# Redesigning a minibinder against SixA

The target was SixA, a putative phosphohistidine phosphatase from Thioalkalivibrio. Its binding site lay along a strand near the C-terminus, with a loop on one side and helical surface on the other. The binder was an 82-residue miniprotein. Its structures and the effects of its mutations were all inferred by computation, not measured.

Target sequence, which may be one domain of the protein: MSNDQNPGLTLIIVRHSQAEDAERFAQTGRPDCERPLTEQGIKRMNRAAKGLRKLLGGADRVLTSPCARAEHTARILARALDDGAVESIEVLAPGAEPETVAQALTDASVQGVVLLVGHEPDLSRLIAWLCTGRKTPMVDMKKGAACAVHFDAAVDKGRGTILWLMTQAQLRKL

Starting binder sequence: DKIKKAKLILKLIVFIKLRRKGNYIELEVYVKDGDNVVIIKPKRLPNNEDSDKTIKKFLKKAQKENDKIIKKLKKYIKKKKK

Computed backbone of the complex, before any changes:
Amino acid sequence: MSNDQNPGLTLIIVRHSQAEDAERFAQTGRPDCERPLTEQGIKRMNRAAKGLRKLLGGADRVLTSPCARAEHTARILARALDDGAVESIEVLAPGAEPETVAQALTDASVQGVVLLVGHEPDLSRLIAWLCTGRKTPMVDMKKGAACAVHFDAAVDKGRGTILWLMTQAQLRKL
Amino acid sequence: DKIKKAKLILKLIVFIKLRRKGNYIELEVYVKDGDNVVIIKPKRLPNNEDSDKTIKKFLKKAQKENDKIIKKLKKYIKKKKK
Repeated sequence: MSNDQNPGLTLIIVRHSQAEDAERFAQTGRPDCERPLTEQGIKRMNRAAKGLRKLLGGADRVLTSPCARAEHTARILARALDDGAVESIEVLAPGAEPETVAQALTDASVQGVVLLVGHEPDLSRLIAWLCTGRKTPMVDMKKGAACAVHFDAAVDKGRGTILWLMTQAQLRKL
Repeated sequence: DKIKKAKLILKLIVFIKLRRKGNYIELEVYVKDGDNVVIIKPKRLPNNEDSDKTIKKFLKKAQKENDKIIKKLKKYIKKKKK
């Protein structure tokens, strides 16, 4: 069903859950990309993922920033939505540019329901670019929040429609 | 009945829709009842920098009101029998 050329693409854009404090983690000398989710971040995201399953039913692909906090969030989401593999893609690493993300999605011929797990302010800029054609953020992606953006055709500037925006707390309440 | 309650909760979810249409941004708050959509708060703004703060405020306010609506509707469902 999601493999027809007409069904389009719905991106579920997710900000990683609560991670350890960045300044405190920096004191360890380890790369920031290794900074993990907190215990509370894991617990909250597991609950939110169940709510997200109620909205989506499932997902066709789960793409994530390679950073530990994003990858772990993605694994929690993938587990709740199906047994599908989590794919780490460098274009979602901190500093992601909207055009580069859109090109990667096009090159991968994604369709159906696809999760993207990444970082602020990248995701707010991406959503703005996809939906208005401009990069001035208009949504505030809280940790663990999800935003659904639908495309009837190509993934490109100004072509997306926001269908919903849910905080992690709202997802947990579903 | 768990399945019936879960379907009712999903019907009460309040959504925010934003799309570009020509030189405008269309904003809506809506509620879904299966395939039926009820639009509550439509707004239409020029797609330029002058609209950015208004769009941001609209979305933030709608998100805050979403929490209130969900809480209120869940309380109402609880008061009804079962």

In the starting model, the binder's first strand ran beside target residues Thr161 to Trp164. Its first helix met the target's Lys54, Leu55 and Leu174, while its second helix crossed the target loop bearing Arg134 and Met138. Each candidate carried one mutation in the binder and was compared with the best design so far.

## 1. Leu8 to Lys

Changing Leu8 to Lys, in the binder's first helix, was predicted to leave binding about the same. Neither residue made a lasting contact with the target, which probably explains why a charge could replace a hydrophobic side chain here. The starting design was retained.

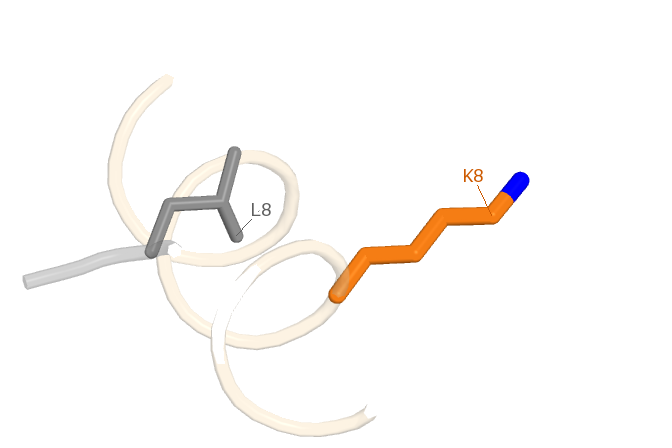
Leu8 to Lys, with the old binder laid onto the new pose, shows the old side chain in gray and the new in orange, with no target residue (blue in the close-ups) near enough to draw. In every panel, a dashed line is a polar contact in that particular model; the discussion ignores those that don't recur across predictions.

## 2. Ile25 to Glu

Replacing Ile25 with Glu, in the second strand, was predicted to diminish binding severely. Isoleucine had rested against the target's Thr132, but with glutamate the binder could not be placed reliably, so the new contacts were unknown. One plausible cause was the cost of stripping water from a carboxylate in a partly enclosed position. The mutation was discarded.

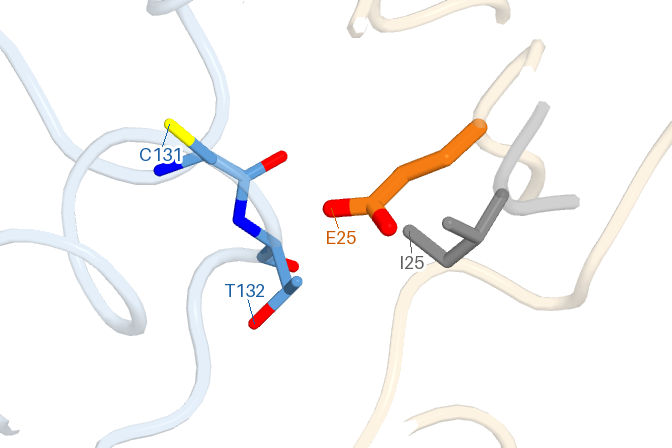
Ile25 to Glu is shown near target Cys131 and Thr132, with the variant laid onto the earlier design's pose.

## 3. Ile25 to Val

With Ile25 changed to Val, predicted binding hardly moved. The shorter side chain lost steady contact with the target's Thr132, while binder Asn47 and Asp52 gained hydrogen bonds to target Arg134 and Thr136, respectively. The Thr132 contact thus seemed dispensable, suggesting that glutamate's charge or poorer fit to the strand had been the trouble. Ile25 stayed.

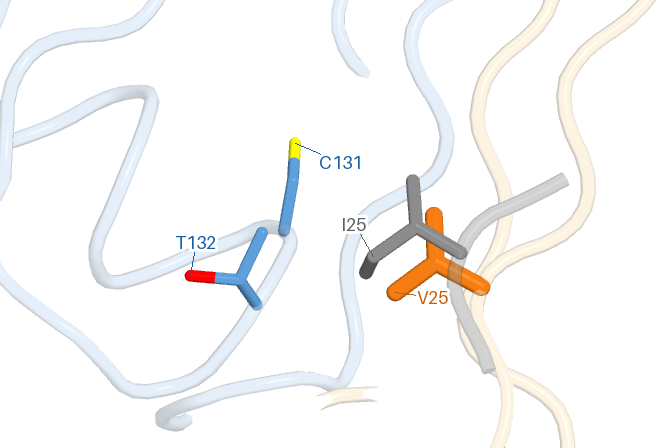
Ile25 to Val is shown beside target Cys131 and Thr132.

## 4. Arg20 to Pro

Mutating Arg20 to Pro, in the first strand, had little effect on predicted binding. Arginine had hydrogen-bonded to the backbone of target Gly158, but had also sat near the like charge of target Arg159. Proline instead nestled against Gly158, Arg159 and Gly160, and binder Gln63 lost a backbone hydrogen bond to target Gln170. Relief of repulsion and new packing may have offset the lost bonds. Arg20 was kept.

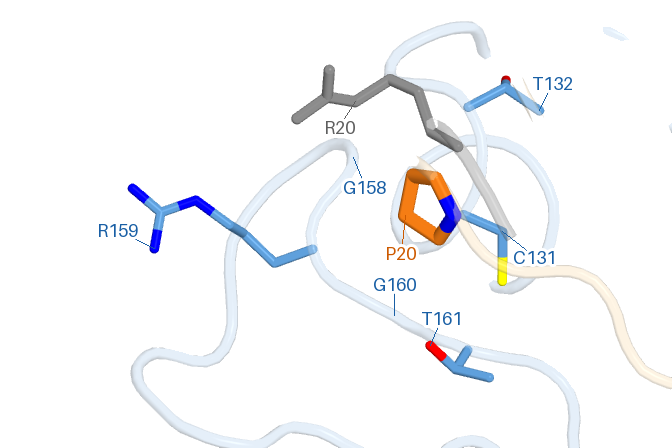
Arg20 to Pro is shown with target Cys131, Thr132 and Gly158 through Thr161.

## 5. Lys56 to Asp

The mutation of Lys56 to Asp, in the second helix, was predicted neither to boost nor to diminish binding appreciably. Lysine had lain against the target's Met138, whereas the shorter aspartate only grazed Pro137 and Met138. Small gains and losses elsewhere, including a new contact between binder Phe15 and target Met166, may have balanced out. The starting design remained the best so far.

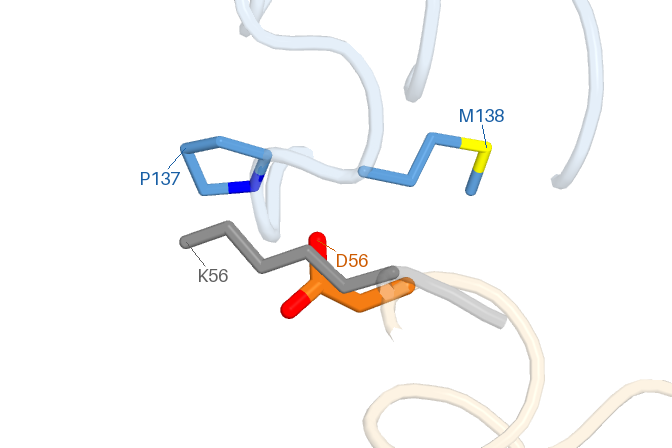
Lys56 to Asp is shown next to target Pro137 and Met138.

## 6. Leu18 to Met

Changing Leu18 to Met, in the first strand, was predicted to boost binding. Leucine had packed against the target's Met138 and Ile162. Methionine kept the Ile162 contact and the backbone hydrogen bond to that residue, but reached Cys131 in place of Met138. Binder Asp52 now touched Met138, binder Asn47 gained a backbone hydrogen bond to target Arg134, and binder Gln63 lost its bond to the backbone of target Leu165.

Methionine is unbranched and more flexible than leucine, so it may have fitted this nonpolar surface more easily without disturbing the pairing of the strands. This candidate became the best design so far.

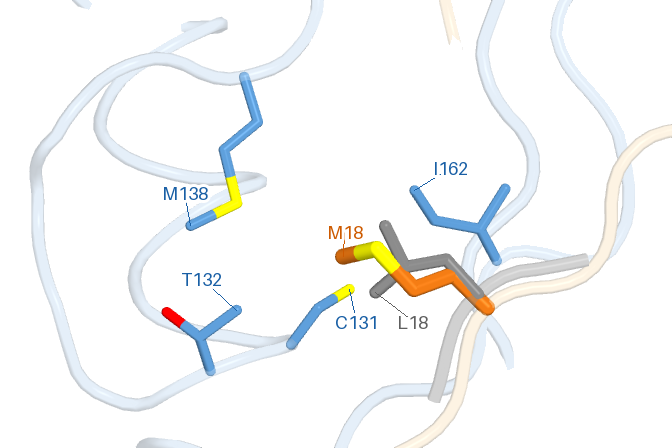
Leu18 to Met is shown among target Cys131, Thr132, Met138 and Ile162.

## 7. Ile16 to Val

Predicted binding was essentially unchanged when Ile16, in the first strand, became Val. Ile16 had formed a backbone hydrogen bond with the target's Trp164, while valine merely brushed target residues Ile162 through Leu165. Both side chains are branched near the backbone and suit a strand, which may explain the tolerance. The mutation was not adopted.

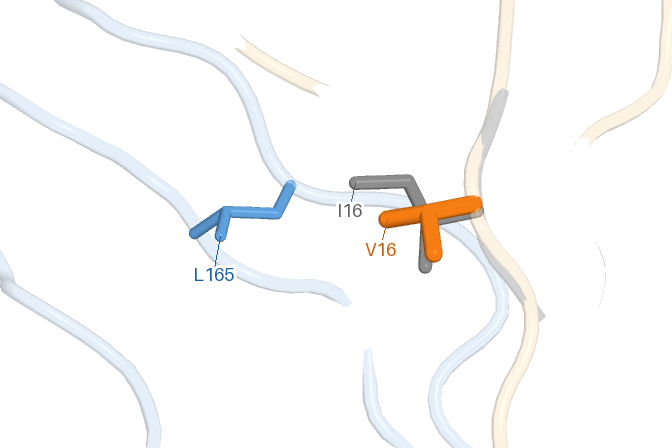
Ile16 to Val is shown near target Leu165.

## 8. Glu49 to Gln

Substituting Gln for Glu49, in the second helix, made no real difference to predicted binding. Both residues only skimmed the target's Arg134, so the negative charge had probably contributed little. Farther along the helix, binder Asp67 gained contact with target Gln170, and binder Ile70 with Gln170 and Lys173, without evident benefit. Glu49 stayed.

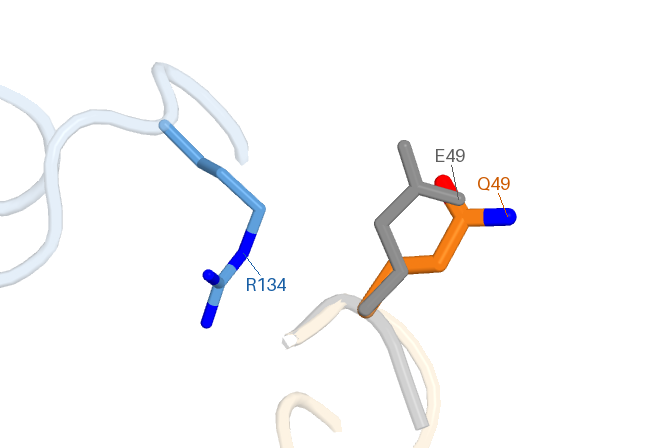
Glu49 to Gln is shown beside target Arg134.

## 9. Arg19 to Lys

Exchanging Arg19 for Lys, in the first strand, was predicted to preserve binding at about its previous level. Each leaned on the target's Thr161. Both offer a long hydrocarbon stem and a positive tip, so they were apparently interchangeable here. The design carrying only Met18 remained the best so far.

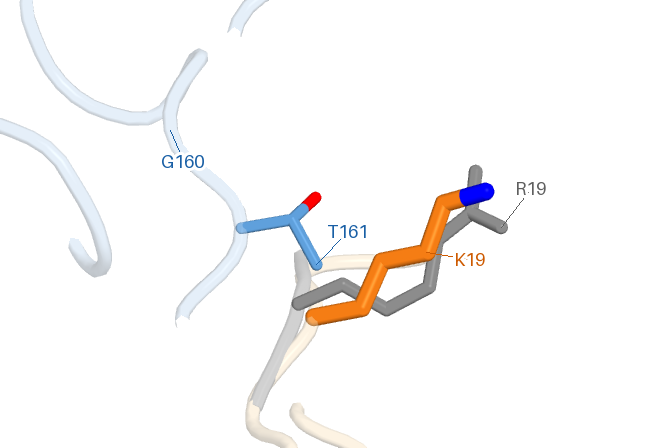
Arg19 to Lys is shown alongside target Gly160 and Thr161.

## 10. Leu59 to Phe

Replacing Leu59 with Phe, in the second helix, was predicted to boost binding greatly. Leucine had touched the target's Met138, whereas phenylalanine packed against Val139, Ile162 and Leu165. These side chains form a hydrophobic patch spanning the target's loop and strand, and the larger ring probably covered it more completely.

The surrounding interface also adjusted. Binder Met18 traded target Cys131 for Met138, and binder Ala6 and Leu10 gained contacts with target Lys54 and Leu174, respectively. Binder Ile13 left Leu174, and Ile16 lost its backbone hydrogen bond to target Trp164. Phe59 was carried forward with Met18 as the best design so far.

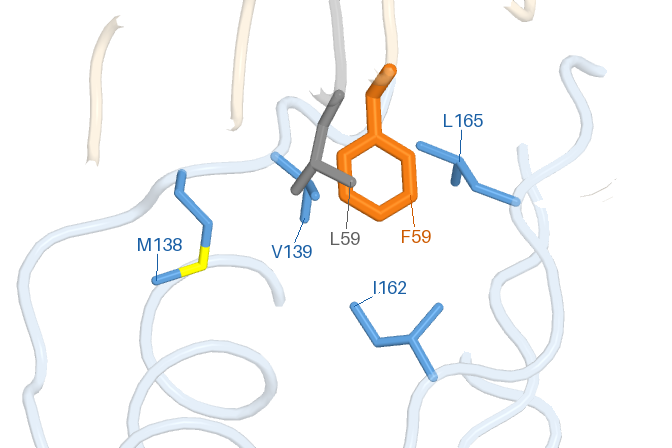
Leu59 to Phe is shown with target Met138, Val139, Ile162 and Leu165.

## 11. Asp52 to Phe

Turning Asp52 into Phe, in the second helix, left predicted binding much as it was. Aspartate had formed a salt bridge with the target's Arg134 and touched Met138. The ring gave up that bridge but spread across Thr132, Arg134, Thr136 and Met138, while binder Glu49 gained a hydrogen bond to Thr136. Packing seemed to compensate for the lost charge pairing without surpassing it. Asp52 was retained.

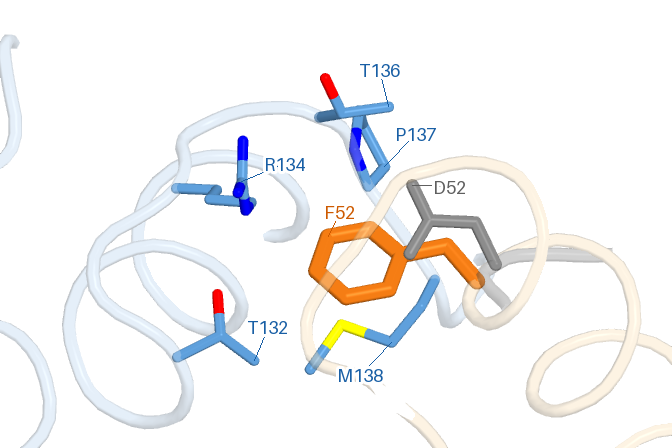
Asp52 to Phe is shown against target Thr132, Arg134, Thr136, Pro137 and Met138.

## 12. Ile13 to Gln

Mutating Ile13 to Gln, in the loop after the first helix, was predicted to diminish binding sharply. Isoleucine had packed against the target's Met166, and glutamine touched both Met166 and Leu174. However, the neighboring helix loosened: binder Ala6, Ile9 and Leu10 lost their respective contacts with target Lys54, Leu174 and Leu55.

A polar amide is a poor partner for methionine and leucine, and it may have unsettled the whole hydrophobic cluster. Touching more of the target did not amount to a better fit, and the mutation was discarded.

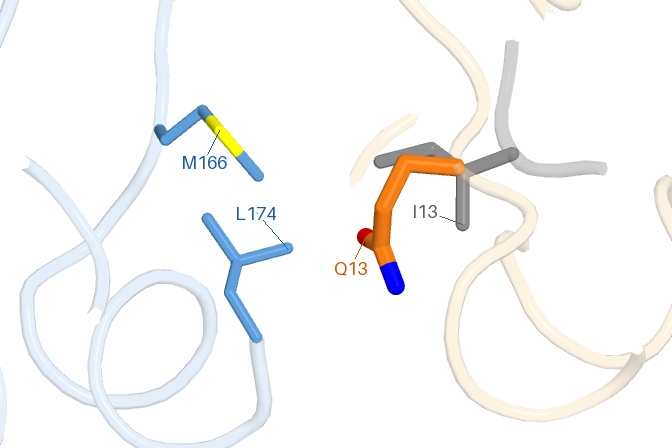
Ile13 to Gln is shown near target Met166 and Leu174.

## 13. Ile16 to Val

Ile16 to Val, now made in the design containing Phe59, was again predicted to have little effect on binding. Both residues lay only lightly against the target's Ile162, Leu163 and Trp164, so isoleucine's extra carbon probably buried little surface. Ile16 remained.

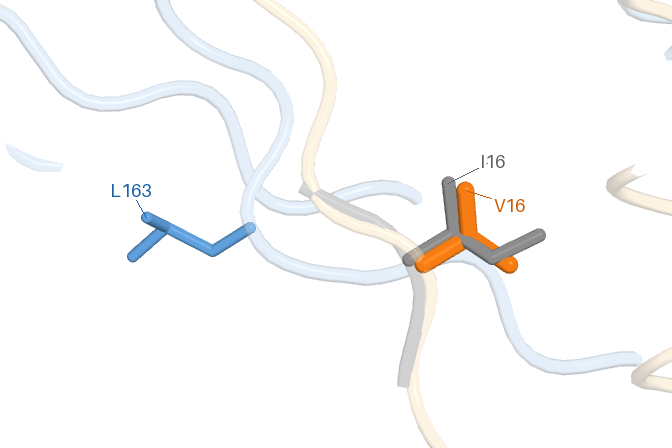
Ile16 to Val is shown beside target Leu163.

## 14. Ile55 to Val

Shortening Ile55 to Val, in the second helix, kept predicted binding roughly level. Valine still packed against the target's Met138, as isoleucine had, suggesting that either nonpolar side chain was large enough. The best design so far was unchanged.

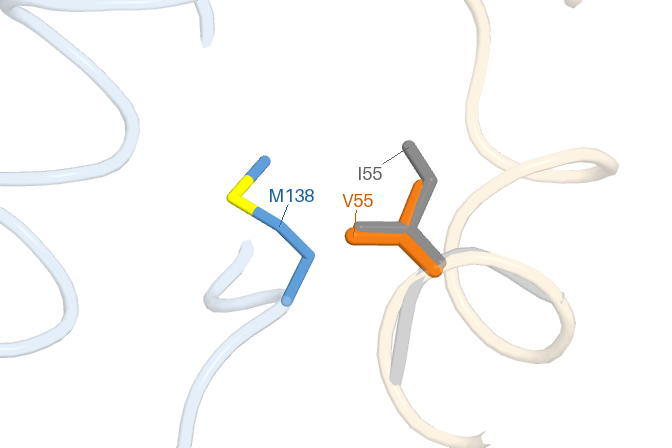
Ile55 to Val is shown against target Met138.

## 15. Lys81 to Leu

No meaningful change in binding was predicted for Lys81 to Leu, near the end of the second helix. Neither residue held a contact with the target, so the added hydrophobic surface presumably had nothing to bury against. Lys81 was kept.

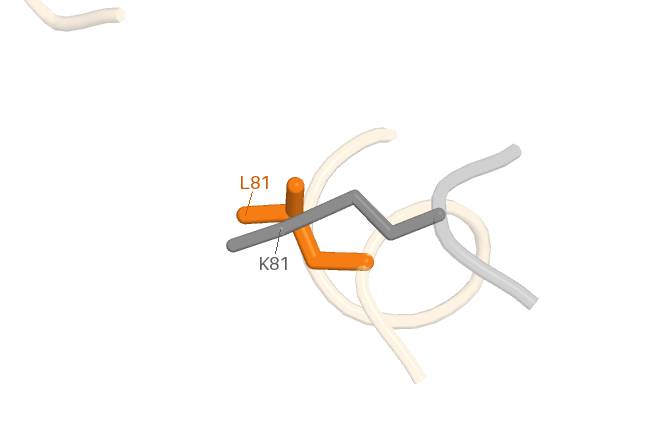
Lys81 to Leu is shown with no target residue close enough to draw.

## 16. Leu10 to Phe

Enlarging Leu10 to Phe, in the first helix, was predicted to diminish binding. Leucine had fitted against the target's Leu55 and Leu174, but phenylalanine kept no steady contact with the target. The rigid ring may have been too bulky for this space, although it was also hydrophobic. The mutation was rejected.

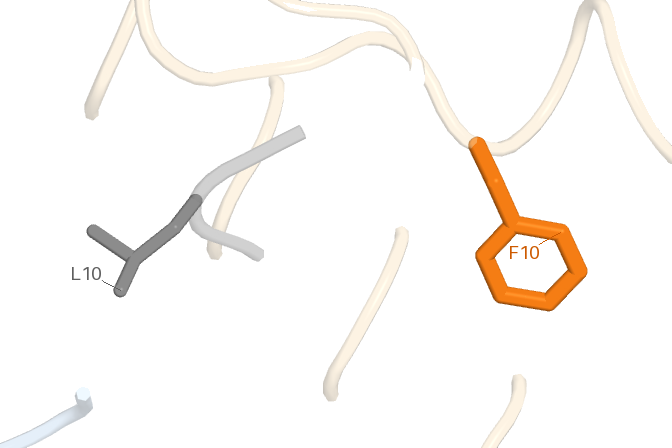
Leu10 to Phe is shown with the old binder laid onto the new pose and no target residue close enough to draw.

## The final design

The best design overall was candidate 10, which combined Leu18 to Met with Leu59 to Phe. It was predicted to bind far better than the starting design, and its interface was modelled with confidence.

Final binder sequence: DKIKKAKLILKLIVFIKMRRKGNYIELEVYVKDGDNVVIIKPKRLPNNEDSDKTIKKFFKKAQKENDKIIKKLKKYIKKKKK

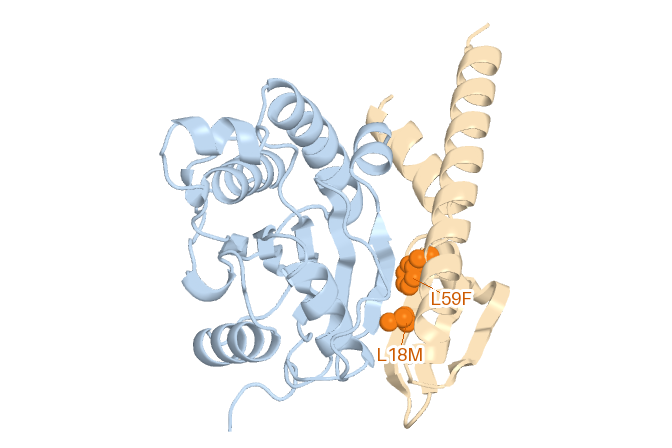
The whole final complex is shown with the target in pale blue, the binder in pale orange and the side chains that differ from the start as orange spheres.

## What SixA wants from a binder

The predictions favored a well-fitted hydrophobic center. An aromatic ring at binder position 59 covered the target's Val139, Ile162 and Leu165. A flexible methionine at position 18 met target Met138 and Ile162 while its backbone paired with the target strand. At a second patch, the predictions favored leucine at binder position 10, against target Leu55 and Leu174, and nonpolar isoleucine at position 13, against target Met166.

Around these anchors there was more latitude. Binder positions 16, 25 and 55 accepted valine or isoleucine, and position 52 accepted either a salt bridge or aromatic packing at the target's Arg134 loop. Mutations at positions 8 and 81, away from the interface, brought no predicted gain.

The changes to avoid, according to the predictions, were a negative charge at binder position 25, a polar amide at position 13 and a bulky ring at position 10. Added hydrophobic bulk appeared to help only where the target had a matching surface and room to receive it.